# A helical minibinder against a TfoX N-terminal domain

Target, a TfoX N-terminal domain-containing protein from Sphingobacteriales: MAYDEQLANQVRELLSDREDVTEKEMFSGICFMVDQKMCICVSGDELLCRIGSEKVQVELEKGNCRNMMNNGRVMKDYVYVEDTVPGNLKKLNYWVDLCLEFNPLAKSSKKKG

Starting binder, 78 residues: SEEEKDLLLEFIGIFIFMMKHVDSPDVQNAIKELKELAEGANEPADELLKKVLAILKKYSKEMAEDFLEHYKEYAASN

The site spanned target strands bearing Met26, Cys31, Cys41, Glu46, Arg50 and Tyr80, together with loops around Phe27, Met69 and Lys107. The binder's helix 1 lay across the strands, flanked by helices 2 and 4. All structures and outcomes were computed, and none was measured experimentally.

Each variant carried two binder mutations and was compared with the working design, the best found up to that point. Explanations are therefore inferences, and neither mutation of a pair can be judged alone.

## Helices 1 and 4 on the target's strands

The variant with Asp6 to Glu and Phe17 to Leu had lower predicted affinity than the starting design. Phe17 had filled a broad patch including target Cys41, Val42, Leu47, Leu48 and Tyr80. Leucine kept Leu48 and Tyr80 and reached Met68, but probably covered too little surface. Glu6 traded target Lys107 for Lys76, and binder Glu10 lost its bonds to target Arg50 and Tyr78.

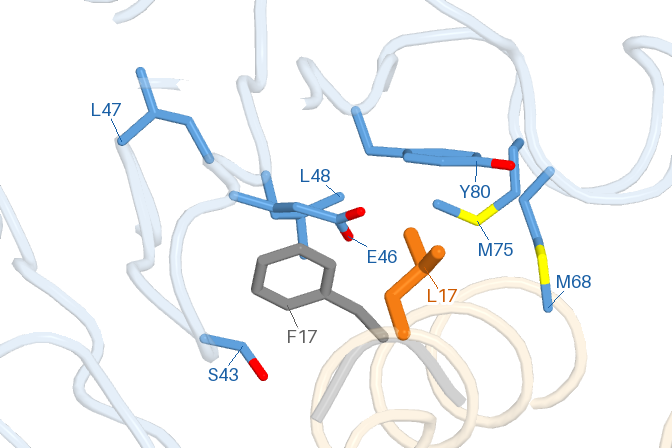
Phe17 to Leu near target Leu48, Met68 and Tyr80, with the old side chain gray, the new one orange and target residues blue. In every panel, a dashed line is a polar contact in that particular model; some don't hold up in repeat predictions, and the text doesn't count them.

For Asp66 to Val with Tyr74 to Phe, the computed verdict was detrimental. Valine still met target Phe27. Tyr74 had rested against target Lys24, Met26 and Met33, whereas phenylalanine only grazed the methionines, suggesting that the hydroxyl helped seat the ring.

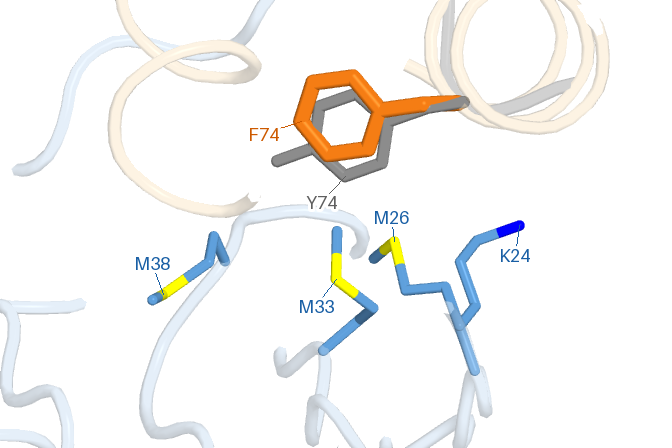
Tyr74 to Phe beside target Lys24, Met26 and Met33.

Asp6 to Tyr with Phe17 to Arg appeared highly detrimental to predicted binding. Tyr6 exchanged the salt bridge with target Lys107 for backbone hydrogen bonds to target Val74 and Lys76. Arg17 paired with target Glu46 and Glu82, but approached the like-charged Arg66 and abandoned most of the nonpolar patch. The binder shifted, and its Glu10 again lost target Arg50. New ion pairs apparently could not replace the buried ring.

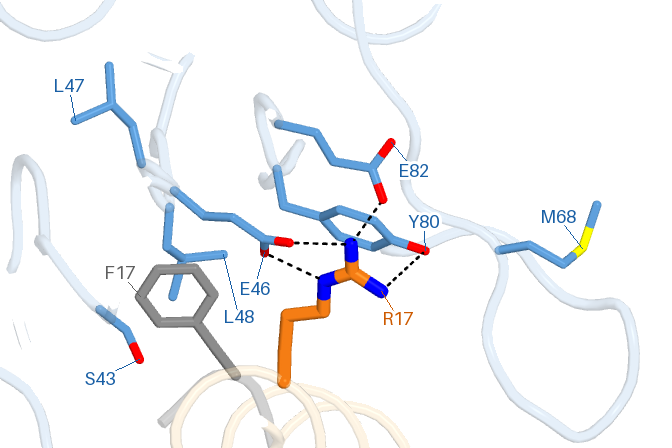
Phe17 to Arg among target Glu46, Leu48, Tyr80 and Glu82.

## Around target Phe27

Relative to the working design, Glu3 to Asp with Met19 to Lys made the modelled interaction stronger. Neither acid at position 3 held a steady contact in these models. Lys19 lay against target Phe27 as methionine had, something its long aliphatic stem allows while the charged tip stays in water. Binder Glu10 also gained contact with target Met38, but these small differences did not clearly explain the gain. This variant became the working design.

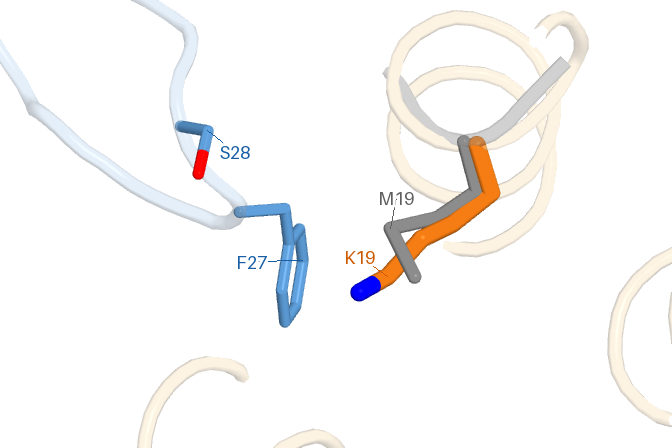
Met19 to Lys beside target Phe27 and Ser28.

The variant with Phe15 to Leu and Ala75 to Thr had similar predicted affinity and was not kept. Leucine preserved the contact with target Phe27, so an aromatic ring seemed unnecessary at position 15. Threonine, like alanine, only brushed target Lys111.

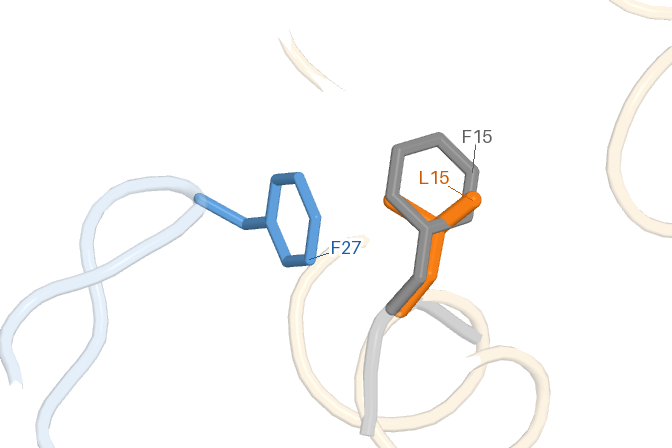
Phe15 to Leu against target Phe27.

Leu7 to Ile with Phe11 to His was computed to be inconsequential, and the working design stood. Isoleucine extended the contact at target Ser109 to Lys110 and Lys111, while histidine kept target Phe27 but lost Met26. Binder Glu2 and Asp6 gained salt bridges to target Arg73, and binder Tyr74 and Ser77 lost target Lys24. Gains and losses may have cancelled.

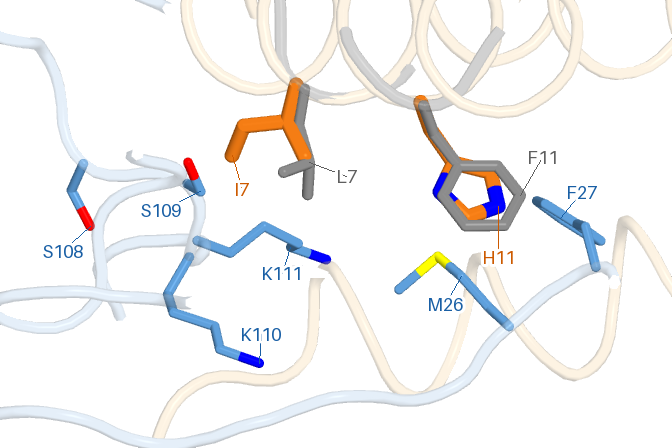
Leu7 to Ile and Phe11 to His, with target Met26, Phe27 and Ser109 to Lys111.

Ile14 to Phe with Met18 to Gln appeared severely detrimental in the prediction. Ile14 had touched target Cys31, and phenylalanine added Met26, Phe27, Met38 and Cys41. Gln18 made hydrogen bonds to the target's Ser28 and Gly29 but gave up methionine's contacts with Ile30 and Cys41. The ring may have crowded the interface, or the amide may have been poorly suited to nonpolar surroundings.

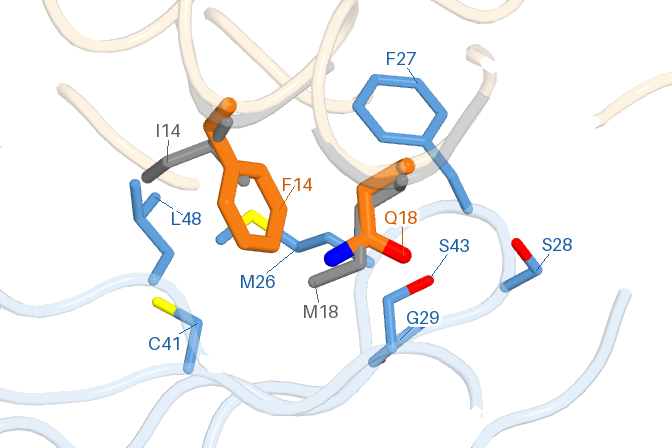
Met18 to Gln and Ile14 to Phe near target Met26, Phe27, Gly29 and Cys41.

## Along helix 1, between target Glu46 and Arg50

Compared with the working design, Lys20 to Arg with Asn78 to Asp strengthened the predicted interaction. Arginine retained lysine's salt bridge to target Glu46 and its contact with Tyr80. Its flat guanidinium group can both pair with a carboxylate and lie on a ring, which may have helped. Asp78 released asparagine's contacts with target Ser109 and Lys111, while the backbone of binder Tyr74 gained a hydrogen bond to target Lys110. Both mutations were carried forward.

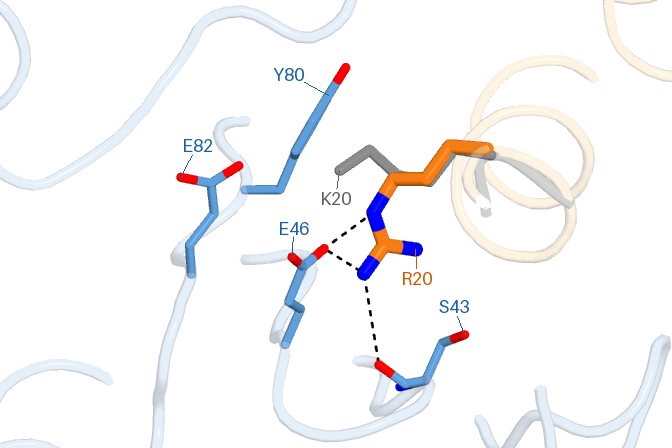
Lys20 to Arg near target Glu46, Tyr80 and Glu82.

The variant with Ile14 to Trp and Asp66 to Tyr had far lower predicted affinity. Tyr66 stayed against target Phe27. Tryptophan kept target Cys31 but left Cys41, spreading toward Lys24, Met26 and Met38, and the new backbone bond from binder Tyr74 disappeared. Like the earlier phenylalanine, it suggested limited room at position 14, however many residues a large ring could touch.

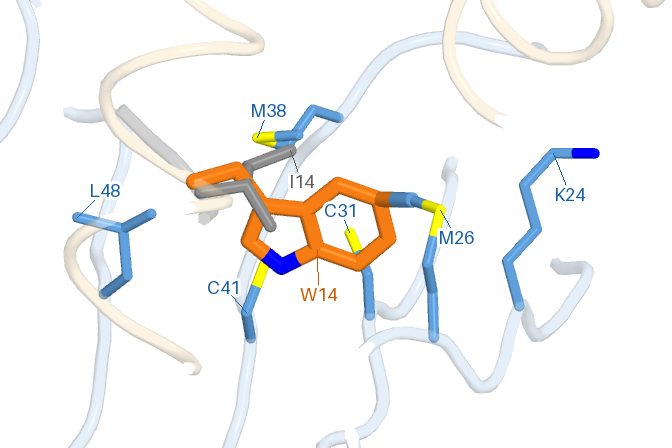
Ile14 to Trp among target Lys24, Met26, Cys31, Met38 and Cys41.

For Phe17 to Gln with Val22 to Asp, the modelled verdict was detrimental. Glutamine hydrogen-bonded to target Glu46 and still met Leu48 and Tyr80, but no longer covered Cys41, Val42, Ser43 or Leu47. Asp22 lost only valine's faint contact with target Met1. The uncovered patch was the likelier cause, as with the other replacements of Phe17.

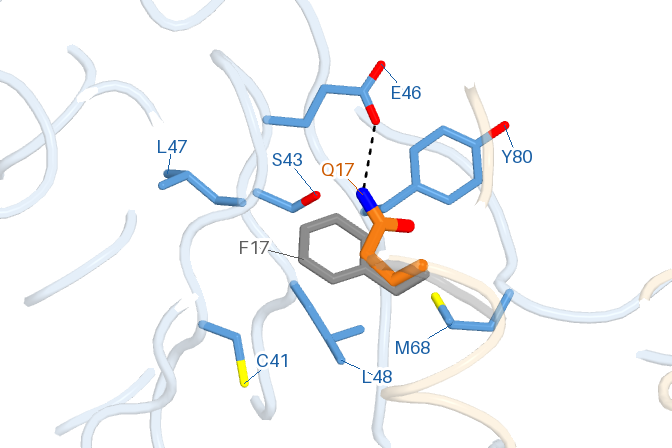
Phe17 to Gln near target Cys41, Glu46, Leu48 and Tyr80.

Glu10 to Trp with His21 to Arg appeared very unfavorable for predicted binding. Tryptophan kept a hydrogen bond to target Tyr78 and reached Val74 and Met75, but could not form glutamate's salt bridge with Arg50. Arg21 replaced a hydrogen bond to target Glu46 with salt bridges to Asp45 and Glu46. Meanwhile binder Ile14 lost target Cys31 and binder Met18 lost target Ile30, suggesting that the added bulk disturbed the central packing.

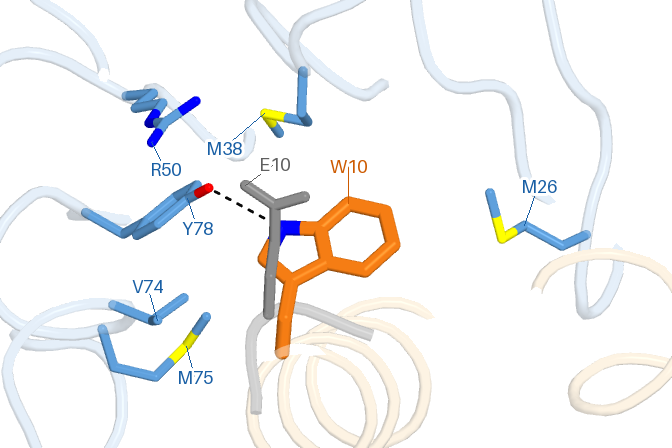
Glu10 to Trp beside target Arg50, Val74, Met75 and Tyr78.

## The target's loops and the neighboring strands

Relative to the working design, Asp3 to Ser with Ile16 to Lys weakened the computed interaction. By this stage Asp3 formed a salt bridge with target Lys107, whereas serine merely brushed Ser109. Lys16 traded isoleucine's light touch on target Met69 for equally light ones on Asn70 and Asn71, and binder Glu39 lost part of its hold on that loop. Either the lost charge pair or the loosened loop could have been responsible.

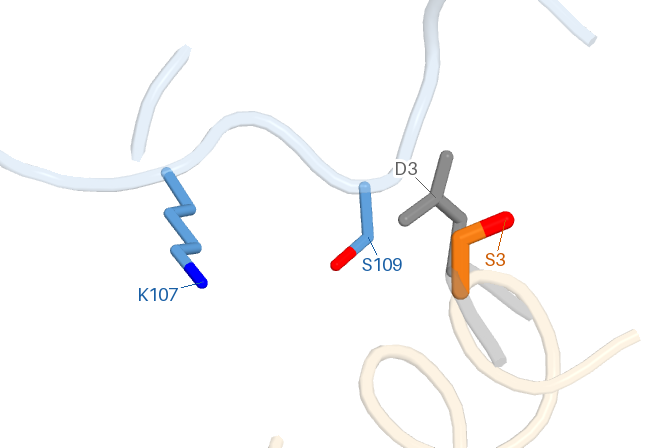
Asp3 to Ser near target Lys107 and Ser109.

The variant with Leu7 to Phe and Glu10 to Ala had much lower predicted affinity. Phenylalanine met target Ser109 just as leucine had. Alanine still touched target Tyr78, but lost the hydrogen bond to it, the salt bridge to Arg50 and the contact with Met38. Removal of the carboxylate was the more plausible cause.

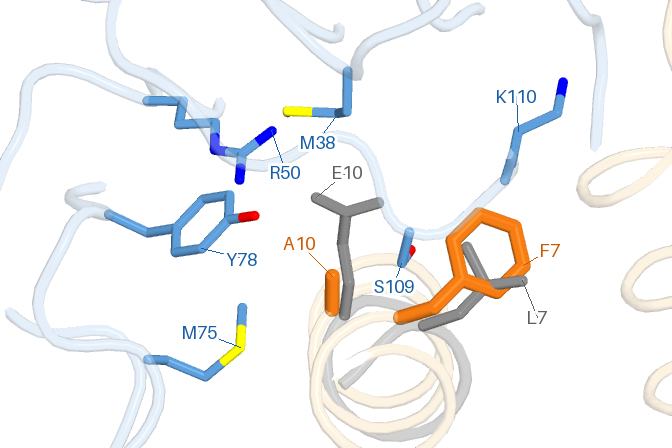
Glu10 to Ala and Leu7 to Phe, with target Met38, Arg50, Tyr78 and Ser109.

Arg20 to Asn with Tyr74 to Asp was computed to be strongly detrimental. Asparagine hydrogen-bonded to target Tyr80 but lost the salt bridge to Glu46, and binder His21 also left that glutamate. Asp74 paired with target Lys24 at the expense of tyrosine's contacts with Met26, Met33 and Lys110. An exposed ion pair probably made a poor substitute for a ring covering methionines.

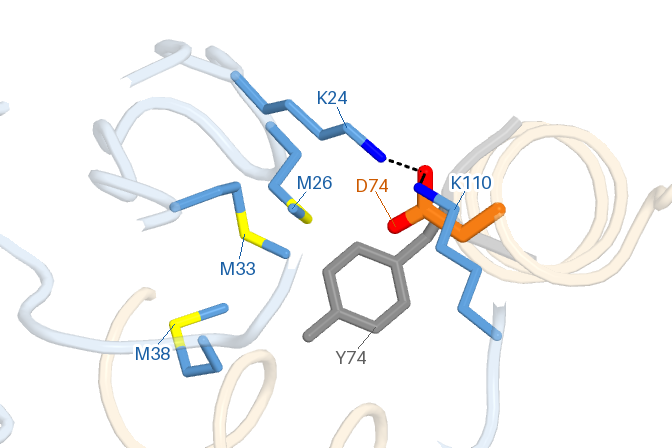
Tyr74 to Asp near target Lys24, Met26, Met33 and Lys110.

Lys35 to Arg with Glu39 to Lys appeared detrimental to modelled binding. Arg35 only skimmed target Met69, against which lysine had rested. Glu39 had nestled into the target loop from Met69 to Val74 and hydrogen-bonded to the backbone of Asn70 and Asn71, whereas Lys39 scarcely reached Asn70. A carboxylate can accept hydrogen bonds from backbone amides, which a lysine side chain cannot.

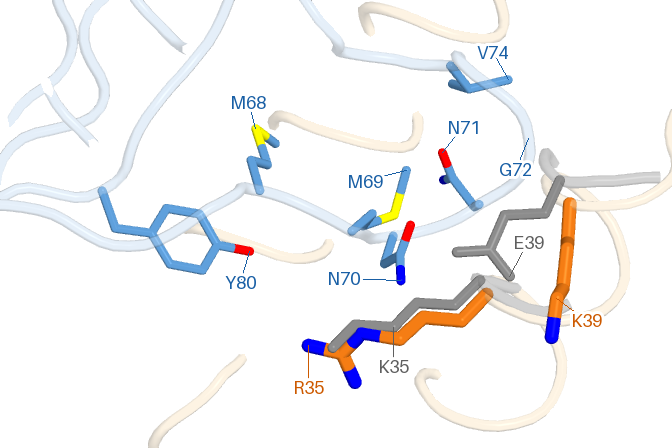
Glu39 to Lys and Lys35 to Arg beside target Met69, Asn70, Asn71 and Val74.

Against the working design, Glu10 to Pro with His70 to Asn made the predicted interaction far weaker. Asn70 of the binder preserved histidine's contacts with target Met26 and Phe27. Proline kept only a nonpolar contact with target Tyr78, losing Arg50 and Met38, and may also have strained helix 1 because it lacks a backbone amide hydrogen. Binder Tyr74 lost target Lys24, Met26 and Lys110 as well.

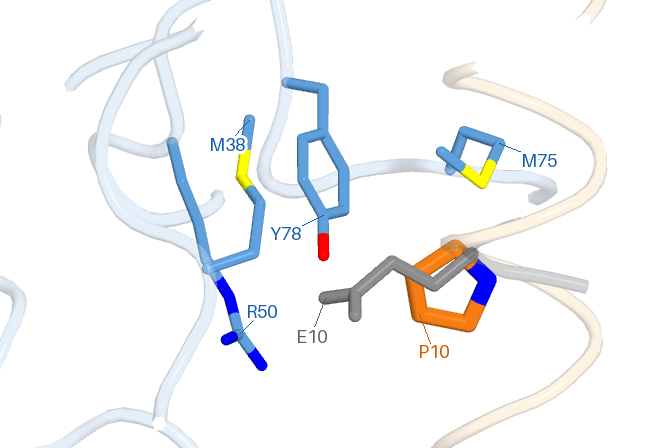
Glu10 to Pro near target Met38, Arg50 and Tyr78.

The variant with Leu7 to Gln and Glu39 to Gln had lower computed affinity. Gln7 made only a glancing contact with target Ser109. Gln39 retained target Asn71, but not Met69, Asn70, Val74 or the backbone hydrogen bonds. Since glutamine nearly matches glutamate in shape, the loop seemed to prefer the charge itself.

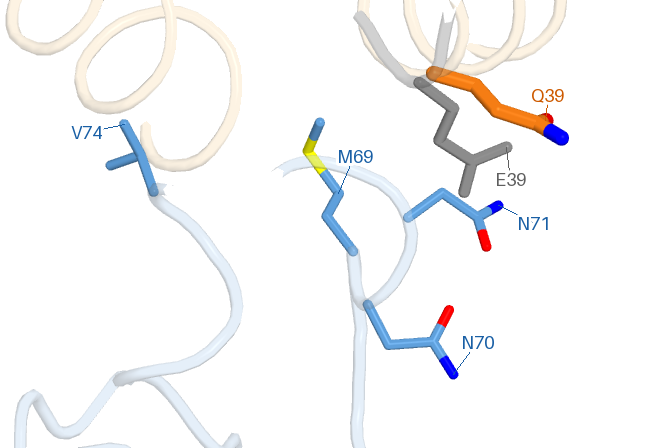
Glu39 to Gln beside target Met69, Asn70, Asn71 and Val74.

For Leu7 to Ala with Met18 to Lys, the predicted verdict was markedly detrimental. Alanine no longer reached target Ser109. Lys18 kept target Phe27 and Gly29 but, like glutamine before it, lost Ile30 and Cys41. Position 18 probably lay too deep for a charged tip, unlike position 19, where lysine had been accommodated.

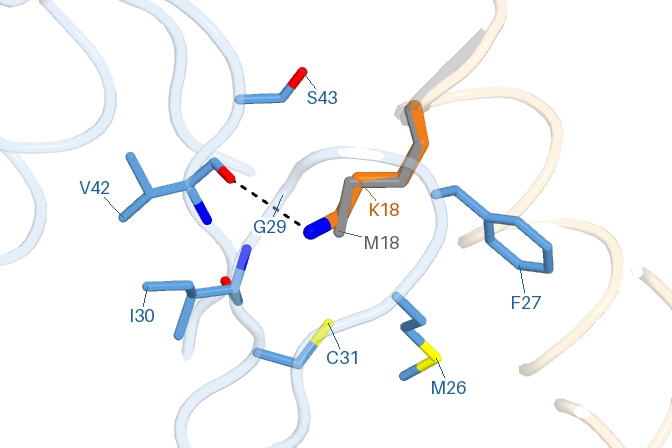
Met18 to Lys among target Phe27, Gly29, Ile30 and Cys31.

## The interface as a whole

The best design combined Glu3 to Asp, Met19 to Lys, Lys20 to Arg and Asn78 to Asp. It was predicted to bind better than the starting design, with a confidently modelled interface.

Final binder: SEDEKDLLLEFIGIFIFMKRHVDSPDVQNAIKELKELAEGANEPADELLKKVLAILKKYSKEMAEDFLEHYKEYAASD

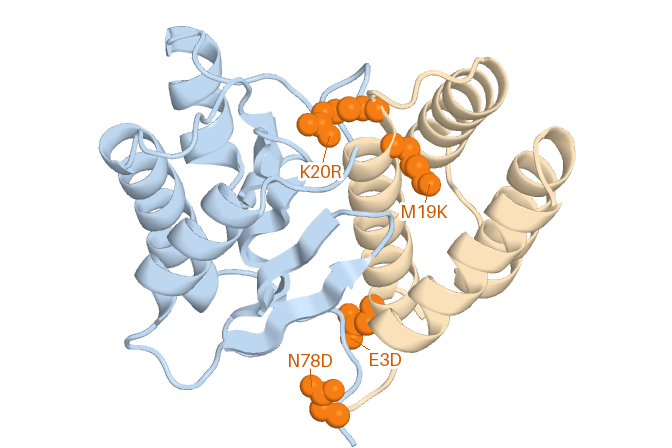
The final complex, with the target pale blue, the binder pale orange and side chains that differ from the start as orange spheres.

The predictions favored a closely fitted nonpolar center on binder helix 1: an aromatic Phe17 over target Cys41, Leu48 and Tyr80, a compact Ile14 at target Cys31, and a flexible, uncharged Met18 reaching target Ile30. On helix 4, they favored Tyr74 over target Met26 and Met33.

Around this center, they favored precisely placed charges: binder Glu10 for target Arg50 and Tyr78, binder Glu39 for the target backbone at Asn70 and Asn71, binder Arg20 for target Glu46 and Tyr80, and probably binder Asp3 for target Lys107. The binder's rim was more permissive, accepting Ile7, His11, Leu15 and Lys19.

The changes to avoid, on these predictions, were large rings at binder position 14, smaller or polar residues at 17, polar tips at 18, and loss of the carboxylate at 10 or 39. Extra contacts or salt bridges did not make up for disturbing the central fit.